Designing an antibody Fv against HypA

The target is the hydrogenase maturation factor HypA from Eubacteriales: MHEVSIMESTMNIISEKARENDLKVISKITIKIGELSGVMPDALTFAFNSLSRGTIAEGAEFLIERVDATAMCDECGIIFEIDHFNKLCPKCNKFSANILSGYELYVNTIEGE

The starting Fv, numbered sequentially along each chain, is: VH: QVQLQESGPGLVKPSETLSLTCAVSGYSINSGYQWGWIRQPPGKGLEWIGSIYNSEYTKYNPSLKSRVTISVDTSKNQFSLKLSSVTAADTAVYYCAGMEIGSISFDNWGQGTLVTVSS VL: QSVLTQPPSVSAAPGQKVTISCSGSSSIMGRFDVSWYQQLPGTAPKKLIYDDSNRPSGIPDRFSGSKSGTSATLGITGLQTGDEADYYCGTLDKDFNTVFGGGTKLEIK

This is the structural model for those sequences.
């Protein structure tokens, strides 16, 4: 995911949710970012601080919740942690394509008035 | 140390919905666990009701699936059970429990709460 | 009917040994690890054995587990009056649903 796309896309999502909820001022924003999404938290925070100036989101608390990447083993039924490079079940050492979490990228909540 | 505690009404009328909450303390509900509900009718064995992982991925006992909803409230660090259209057969002690990832067995159990279905 | 079969009860004197069996189909018992739970009177179940034979921290070695063929066995040696409880085996069915045996009541004479 491009750093420029990340910065712009995040602010577009926030603006859309504010309109949908008829908010005049935003006080808190919570974003969920999965480990496999390719989004850097520092870049997203920088984008918010830069792009929120002069908007109803200026000065809002901006929180990022990281989501660990996990999969379920098709052989033994355990859930286990994965990353970009290692998707093997630690118990049976077989590859699993059944990914349960790690691709999250969304605005979870917006608070305001 | 992870601790679980069930709460909810101890008496439910037939045809209504049984609703229980499990409060999780000492651990974030979003980290490293599947959360489950297990029940035990008086004098009988354990029956798994269902489990939820990552606030989203649920599995339900096929015999109960049409009547069961399990959900997570991350802001309160709680998960819940709703069992609709109850009958006297649903009278049981209800346990919440956690299953650590990497495991297929339940580690941390609540104390259990008796729910009686009666007029 | 439970997919896992346990005897309804066993009994023995203090200091003796008992075994409690748990049997099921080869598609379950040959595939998934078995756990054992102890439920003392009036309490919640507690994990006693996992992965067929492993003990959680704090479980004494007089509790043991094994699995052979389509049968798992919980062994308890040096029986104490405090061991009087219901014992359940647990595993997964073919669809990864959690299943429990019917339970075995251990009576200490």
């Amino acid at each position: 995911m491009h750093e420029v796309s990340i910065m712009e896309s995040t602010m577009n999502i926030i603006s859309e949710k504010a309109r949908e909820n008829d908010l005049k001022v935003i006080s808190k924003i919570t974003i969920k970012i999965g480990e496999l999404s390719g989004v850097m938290p520092d870049a997203l925070t920088f984008a918010f601080n830069s792009l929120s100036r002069g908007t109803i989101a200026e000065g809002a608390e901006f929180l990022i919740e990281r989501v660990d990447a996990t999969a379920m083993c098709d052989e033994c039924g355990i859930i286990f942690e994965i990353d970009h490079f290692n998707k093997l079940c630690p118990k049976c050492n077989k590859f699993s394509a059944n990914i349960l979490s790690g691709y999250e990228l969304y605005v979870n909540t917006i608070e305001g008035e | 140390q992870v601790q679980l505690q069930e709460s909810g009404p101890g008496l439910v009328k037939p045809s209504e919905t049984l609703s229980l909450t499990c409060a999780v303390s000492g651990y974030s509900i979003n980290s490293g666990y599947q959360w489950g509900w297990i029940r035990q009718p008086p004098g009988k064995g354990l029956e798994w009701i269902g489990s939820i992982y990552n606030s989203e991925y649920t599995k339900y006992n096929p015999s109960l699936k049409s009547r069961v909803t399990i959900s997570v409230d991350t802001s309160k660090n709680q998960f819940s059970l709703k069992l609709s259209s109850v009958t006297a057969a649903d009278t049981a002690v209800y346990y919440c429990a956690g299953m650590e990832i990497g495991s297929i067995s339940f580690d941390n159990w609540g104390q259990g709460t008796l729910v009686t279905v009666s007029s | 009917q439970s997919v896992l079969t346990q005897p309804p009860s066993v009994s023995a004197a203090p200091g003796q040994k008992v075994t409690i069996s748990c049997s099921g189909s080869s598609s379950i018992m040959g595939r998934f690890d078995v756990s054992w739970y102890q439920q003392l009177p009036g309490t919640a179940p507690k994990k006693l054995i996992y992965d067929d034979s492993n003990r959680p921290s704090g479980i004494p070695d007089r509790f043991s587990g094994s699995k052979s063929g389509t049968s798992a066995t919980l062994g308890i040696t040096g029986l104490q009056t405090g061991d009087e409880a219901d014992y359940y085996c647990g595993t997964l069915d073919k669809d990864f649903n959690t299943v429990f045996g019917g339970g075995t009541k251990l009576e200490i004479k």

All structures and outcomes here come from computational prediction, and no binding has been measured.

What happens when VH Y57W, VH G102S and VL F32V are combined? Y57 rests on target L100, G102 forms a backbone hydrogen bond with target I79, and F32 contacts target C76. The set is predicted to be harmless but is not kept. W57 adds target M72 and S102 retains the bond, while V32 only grazes C76, so gains and losses may cancel.

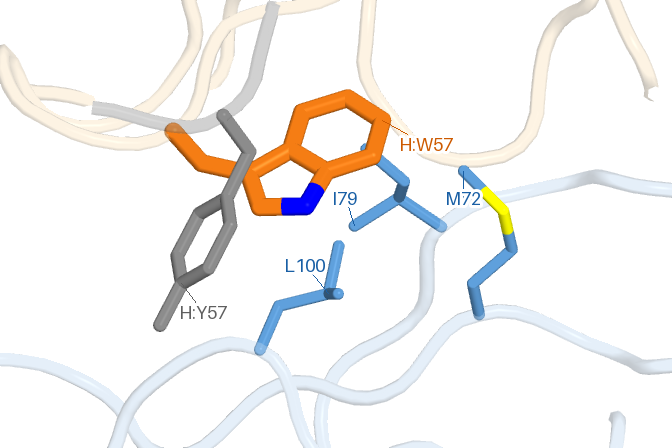
VH Y57W near target M72, I79 and L100, with the old side chain gray, the new one orange and target residues blue. In every panel, a dashed line is a polar contact in that particular model; the text counts only contacts that most of the models share.

How do VH Y57F, VH G102F and VL R31I fare? Y57 and G102 contact target L100 and I79, and R31 hydrogen-bonds to the backbone of target D74 and E75. Predicted binding is far weaker, with no reliable placement on the target. Crowding by F102 or the loss of R31's bonds could be responsible.

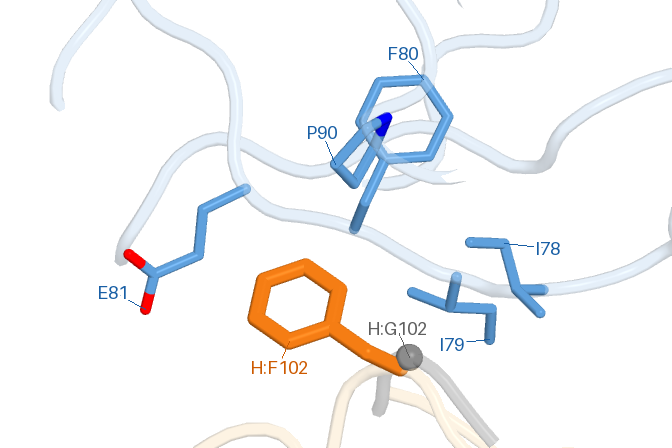
VH G102F, overlaid on the parent pose, near target I78, I79, F80, E81 and P90.

What does VL D33I do to a design in which D33 forms a salt bridge with target K91? Predicted affinity is about the same, and D33 stays. I33 makes no lasting contact, while VL L92 picks up target G77. The bridge seems dispensable, perhaps because VL D51 also pairs with K91.

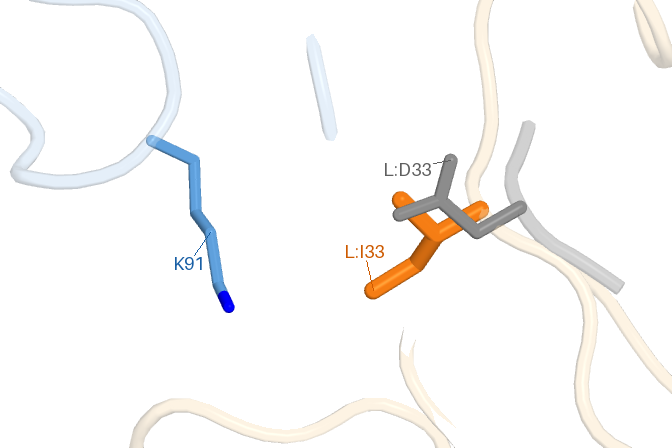
VL D33I beside target K91.

What comes of VH Y53S, VH Y57K and VL D51L? Y53 hydrogen-bonds to target T70 and lies against T70, I79 and L100; Y57 shares L100, and D51 pairs with target K91. The predicted effect is negative, and the model cannot place the complex confidently. Removing two rings and a salt bridge together probably costs too much contact.

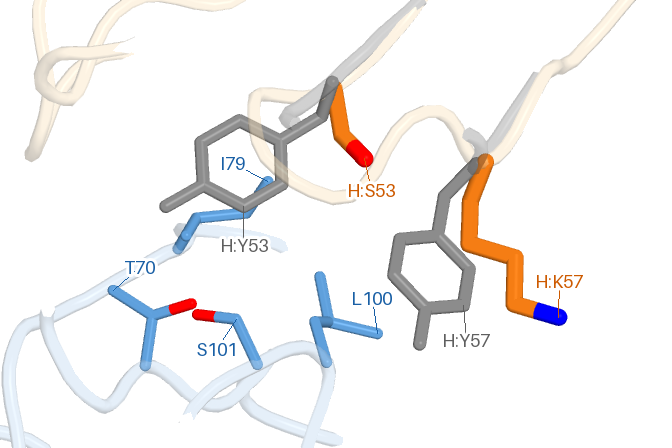
VH Y53S and Y57K, overlaid on the parent pose, near target T70, I79, L100 and S101.

How about VH Q34L, where the glutamine lies against target I79? It is predicted to improve binding, and the variant becomes the parent sequence. L34 only brushes I79, but VL L92 gains target G77 and VL F96 gains target M72, while VH Y53 loses its T70 hydrogen bond and L100 contact. A nonpolar side chain may suit these greasy surroundings and let neighboring loops settle.

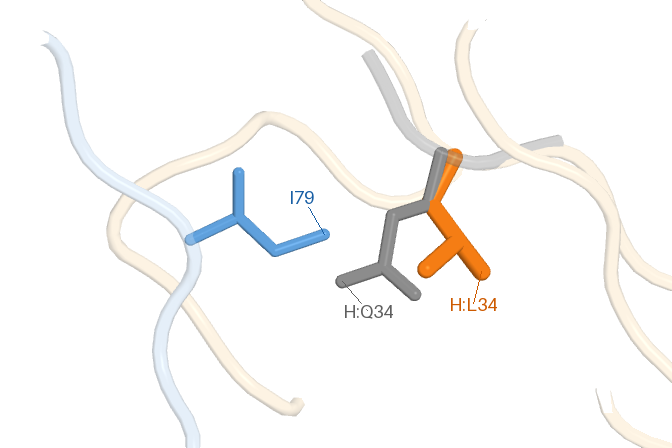
VH Q34L beside target I79.

What follows from VH L34N, VL N54K and VL F96H? L34 grazes target I79, N54 has no regular partner, and F96 covers target M72, D74 and G77. Predicted affinity is lower. H96 trades G77 for a hydrogen bond to the D74 backbone, while the other two positions gain nothing. Restoring a polar amide at VH 34 may be the cost, though no change is isolated.

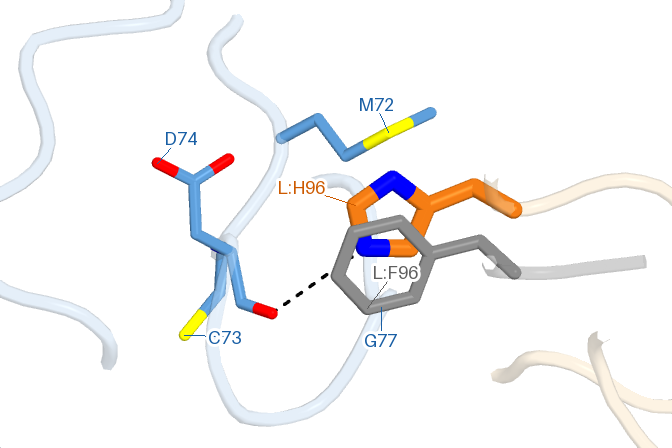
VL F96H near target M72, C73, D74 and G77.

How does the parent sequence respond to VH G102R, VL R31K and VL F96L? The old residues contact target I79, D74 and E75, and the M72 patch, respectively. The trio is predicted to impair binding severely, leaving no dependable pose. A long arginine may not fit at VH 102, and lysine may not reproduce R31's hydrogen bonds.

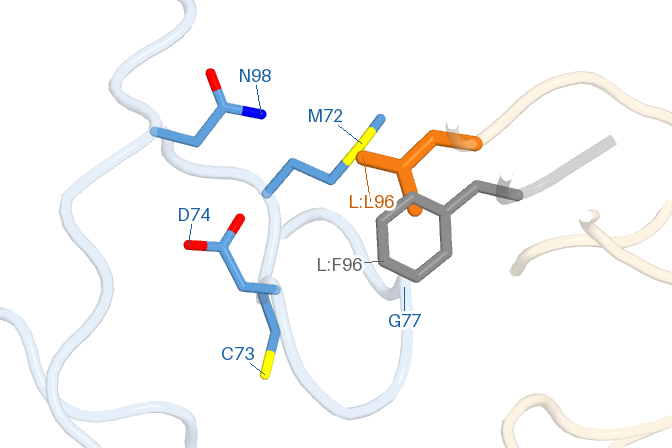
VL F96L near target M72, C73, D74, G77 and N98.

What is the effect of VH I104K, which replaces a residue nestled against target I78? It is predicted to be harmful. The Fv adopts a different pose, with K104 touching target L100 and hydrogen-bonding to its backbone. A charged side chain is probably a poor partner for nonpolar I78.

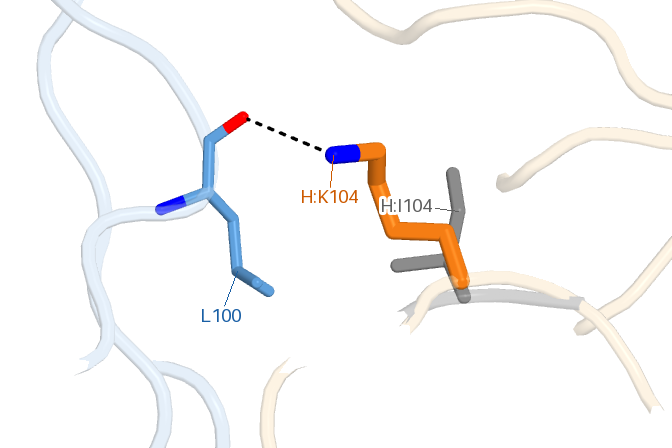
VH I104K near target L100, with the old binder overlaid on the new pose.

Where does VH Y53W lead, given that the tyrosine now sits on target T70 and I79? Predicted binding is essentially unchanged, so Y53 remains. W53 covers I79 and L100, and VH N54 gains hydrogen bonds to target D68 and S101, but VH Y57 loses L100. The larger ring seems mostly to redistribute contacts.

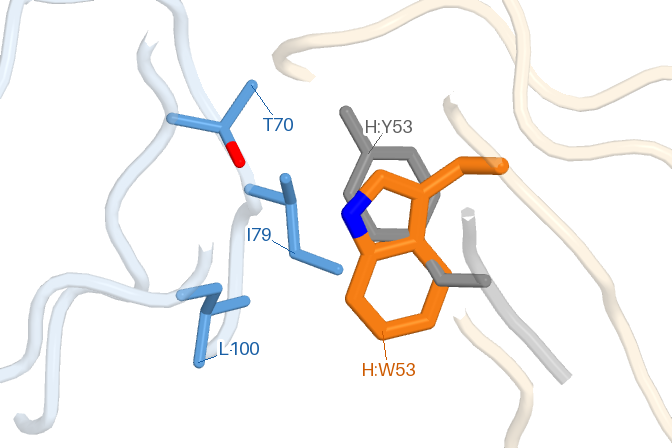
VH Y53W near target T70, I79 and L100.

What do VH I101V, VL D33S and VL F96Y do together? I101 touches target I79, D33 pairs with target K91, and F96 lies over target M72, D74 and G77. The predicted effect is neutral, and the set is dropped. In a different pose, V101 meets M72, Y96 meets target T70 and I79, and S33 has no steady partner. The new packing may simply substitute for the old.

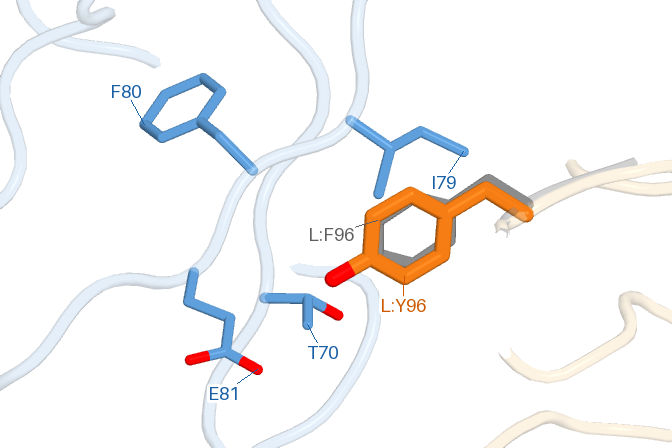
VL F96Y near target T70, I79, F80 and E81, with the old binder overlaid on the new pose.

What about VH S31R, VH G102L and VL D52N? Of the old residues, only G102 holds the target, through its backbone bond to I79. Predicted binding is stronger, and all three changes enter the parent sequence. L102 keeps that bond and adds target F80, R31 skims target D68, and N52 makes no sustained contact. Leucine plausibly fills nonpolar space that glycine leaves empty, but its share of the gain is untested.

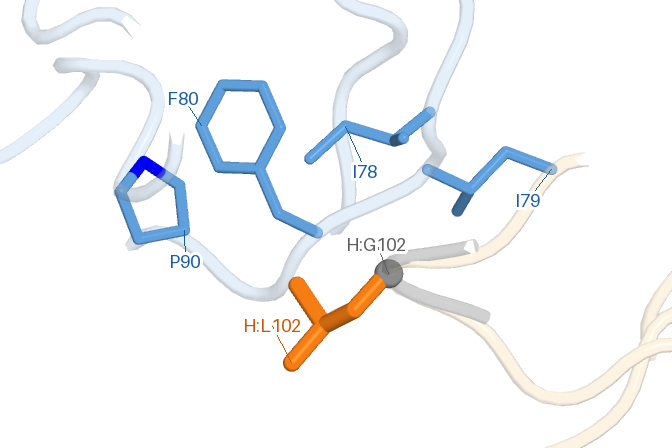
VH G102L near target I78, I79, F80 and P90.

How does VH L34M fare, with the leucine now resting on target I79? Predicted affinity is much lower. M34 still contacts I79, VH Y53 joins it, and VH E56 loses its packing against target S101. These small shifts do not explain so large a drop.

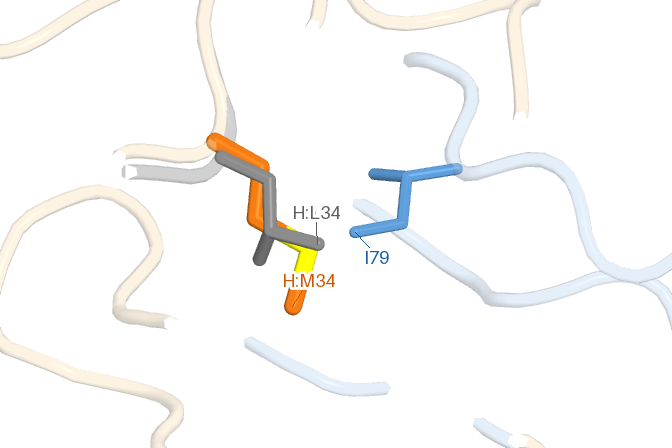
VH L34M beside target I79.

What results from VH N54R, where the asparagine lightly touches target K32, V67 and D68? The predicted effect is strongly negative. R54 forms salt bridges with target D68 and E81, but VH E56 loses its hydrogen bond to target Y106. The new charge pairs may disturb the loop's fit, though the contacts alone hardly account for the loss.

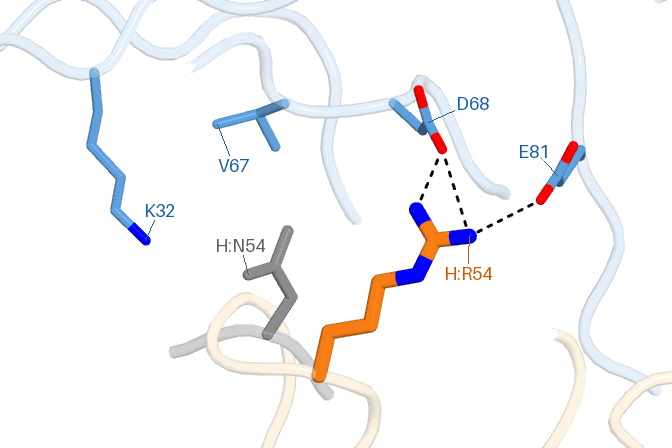
VH N54R near target K32, V67, D68 and E81.

What happens with VH N54L, E56V and I101K? N54 grazes target K32, V67 and D68, and I101 lies on target I79 and E81. E56 forms a salt bridge with K32, hydrogen-bonds to target Y106 and touches target V67, S101 and the like-charged E104. The combination is predicted to be harmful. L54 loses contact, V56 keeps only S101, K101 just reaches E81, and VH L102 loses its backbone bond to I79. Both the polar network and the grip on I79 probably suffer.

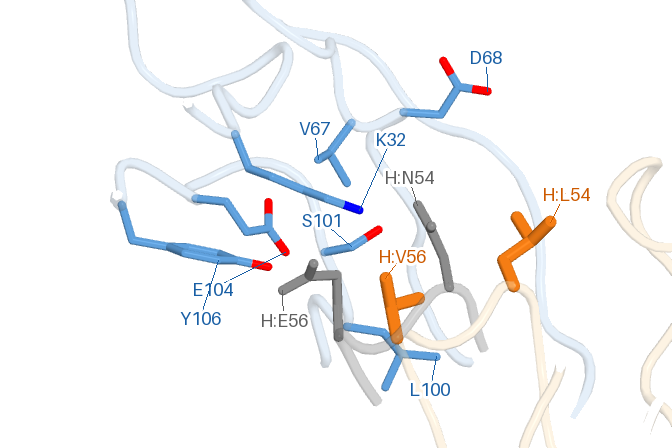
VH E56V and N54L near target K32, V67, D68, S101, E104 and Y106.

How do VH L102W, VH I104K and VL D33S turn out? L102 holds target I79 and F80, I104 sits on target G77 and I78, and D33 pairs with target K91. Predicted binding is much weaker, and no convincing pose emerges. K104 is already unfavorable alone, and tryptophan may be too bulky at VH 102.

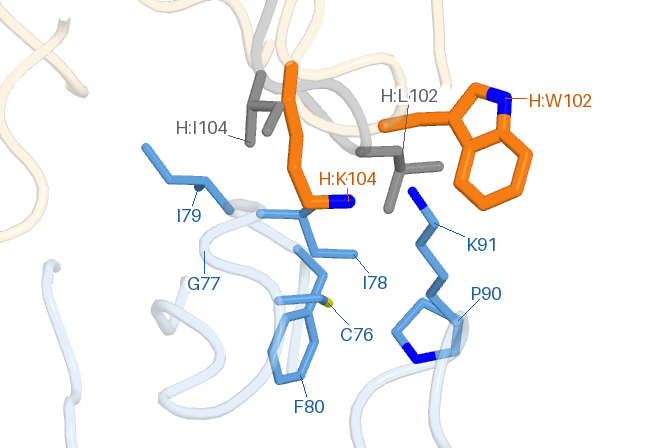
VH L102W and I104K, overlaid on the parent pose, near target G77, I78, I79, F80 and P90.

What comes of VH I101F, VH D107S and VL F96H? I101 contacts target I79 and E81, D107 has no steady partner, and F96 covers target M72, D74 and G77. The set is predicted to be helpful and is carried forward. F101 extends to target T70, H96 again bonds to the D74 backbone, and S107 stays unengaged. The broader ring at VH 101 may contribute; H96 also appears in an unfavorable round, so its own effect is unclear.

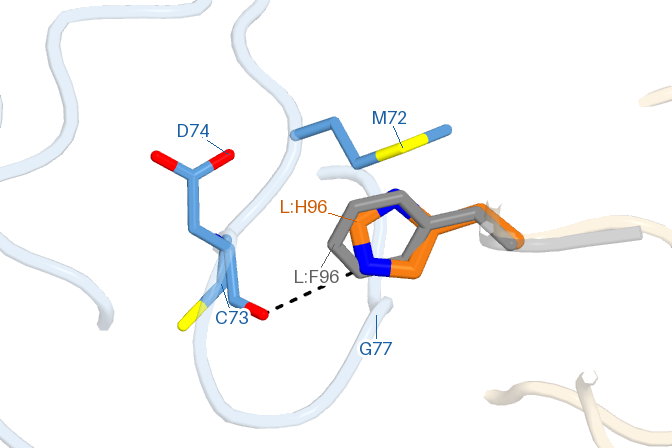
VL F96H near target M72, C73, D74 and G77.

The best design carries VH S31R, Q34L, I101F, G102L and D107S with VL D52N and F96H. Its predicted binding is far stronger than the start's, with moderate confidence in the modelled interface.

Its sequence is: VH: QVQLQESGPGLVKPSETLSLTCAVSGYSINRGYLWGWIRQPPGKGLEWIGSIYNSEYTKYNPSLKSRVTISVDTSKNQFSLKLSSVTAADTAVYYCAGMEFLSISFSNWGQGTLVTVSS VL: QSVLTQPPSVSAAPGQKVTISCSGSSSIMGRFDVSWYQQLPGTAPKKLIYDNSNRPSGIPDRFSGSKSGTSATLGITGLQTGDEADYYCGTLDKDHNTVFGGGTKLEIK

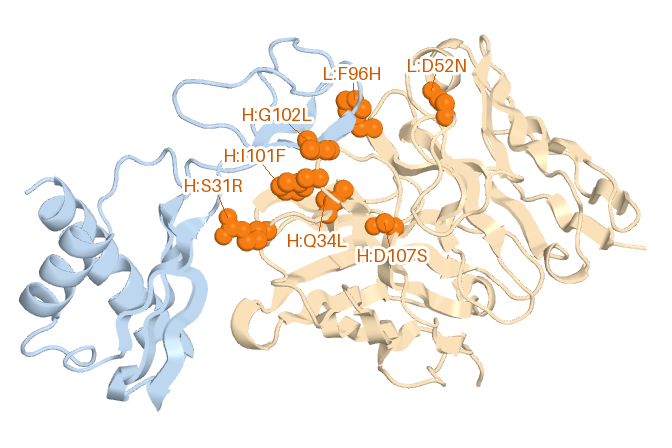
The final complex, with the target pale blue, the binder pale orange and the changed side chains as orange spheres.

The predictions favor a nonpolar core against target I78, I79 and F80: leucine at VH 34, phenylalanine at VH 101, isoleucine at VH 104, and leucine at VH 102 with its backbone bonded to I79. Aromatic rings at VH 53 and 57 cover target T70, M72 and L100. Around this core, the model favors polar partners: VH E56 for target K32 and Y106, VH R31 for target D68, VL D51 for target K91, and VL R31 and H96 for the target D74 backbone.

The single changes to avoid, by prediction, are VH L34M, N54R and I104K. Phenylalanine, arginine and tryptophan at VH 102 also look risky, although each is tried only alongside other changes. An extra salt bridge is no guarantee of stronger predicted binding here.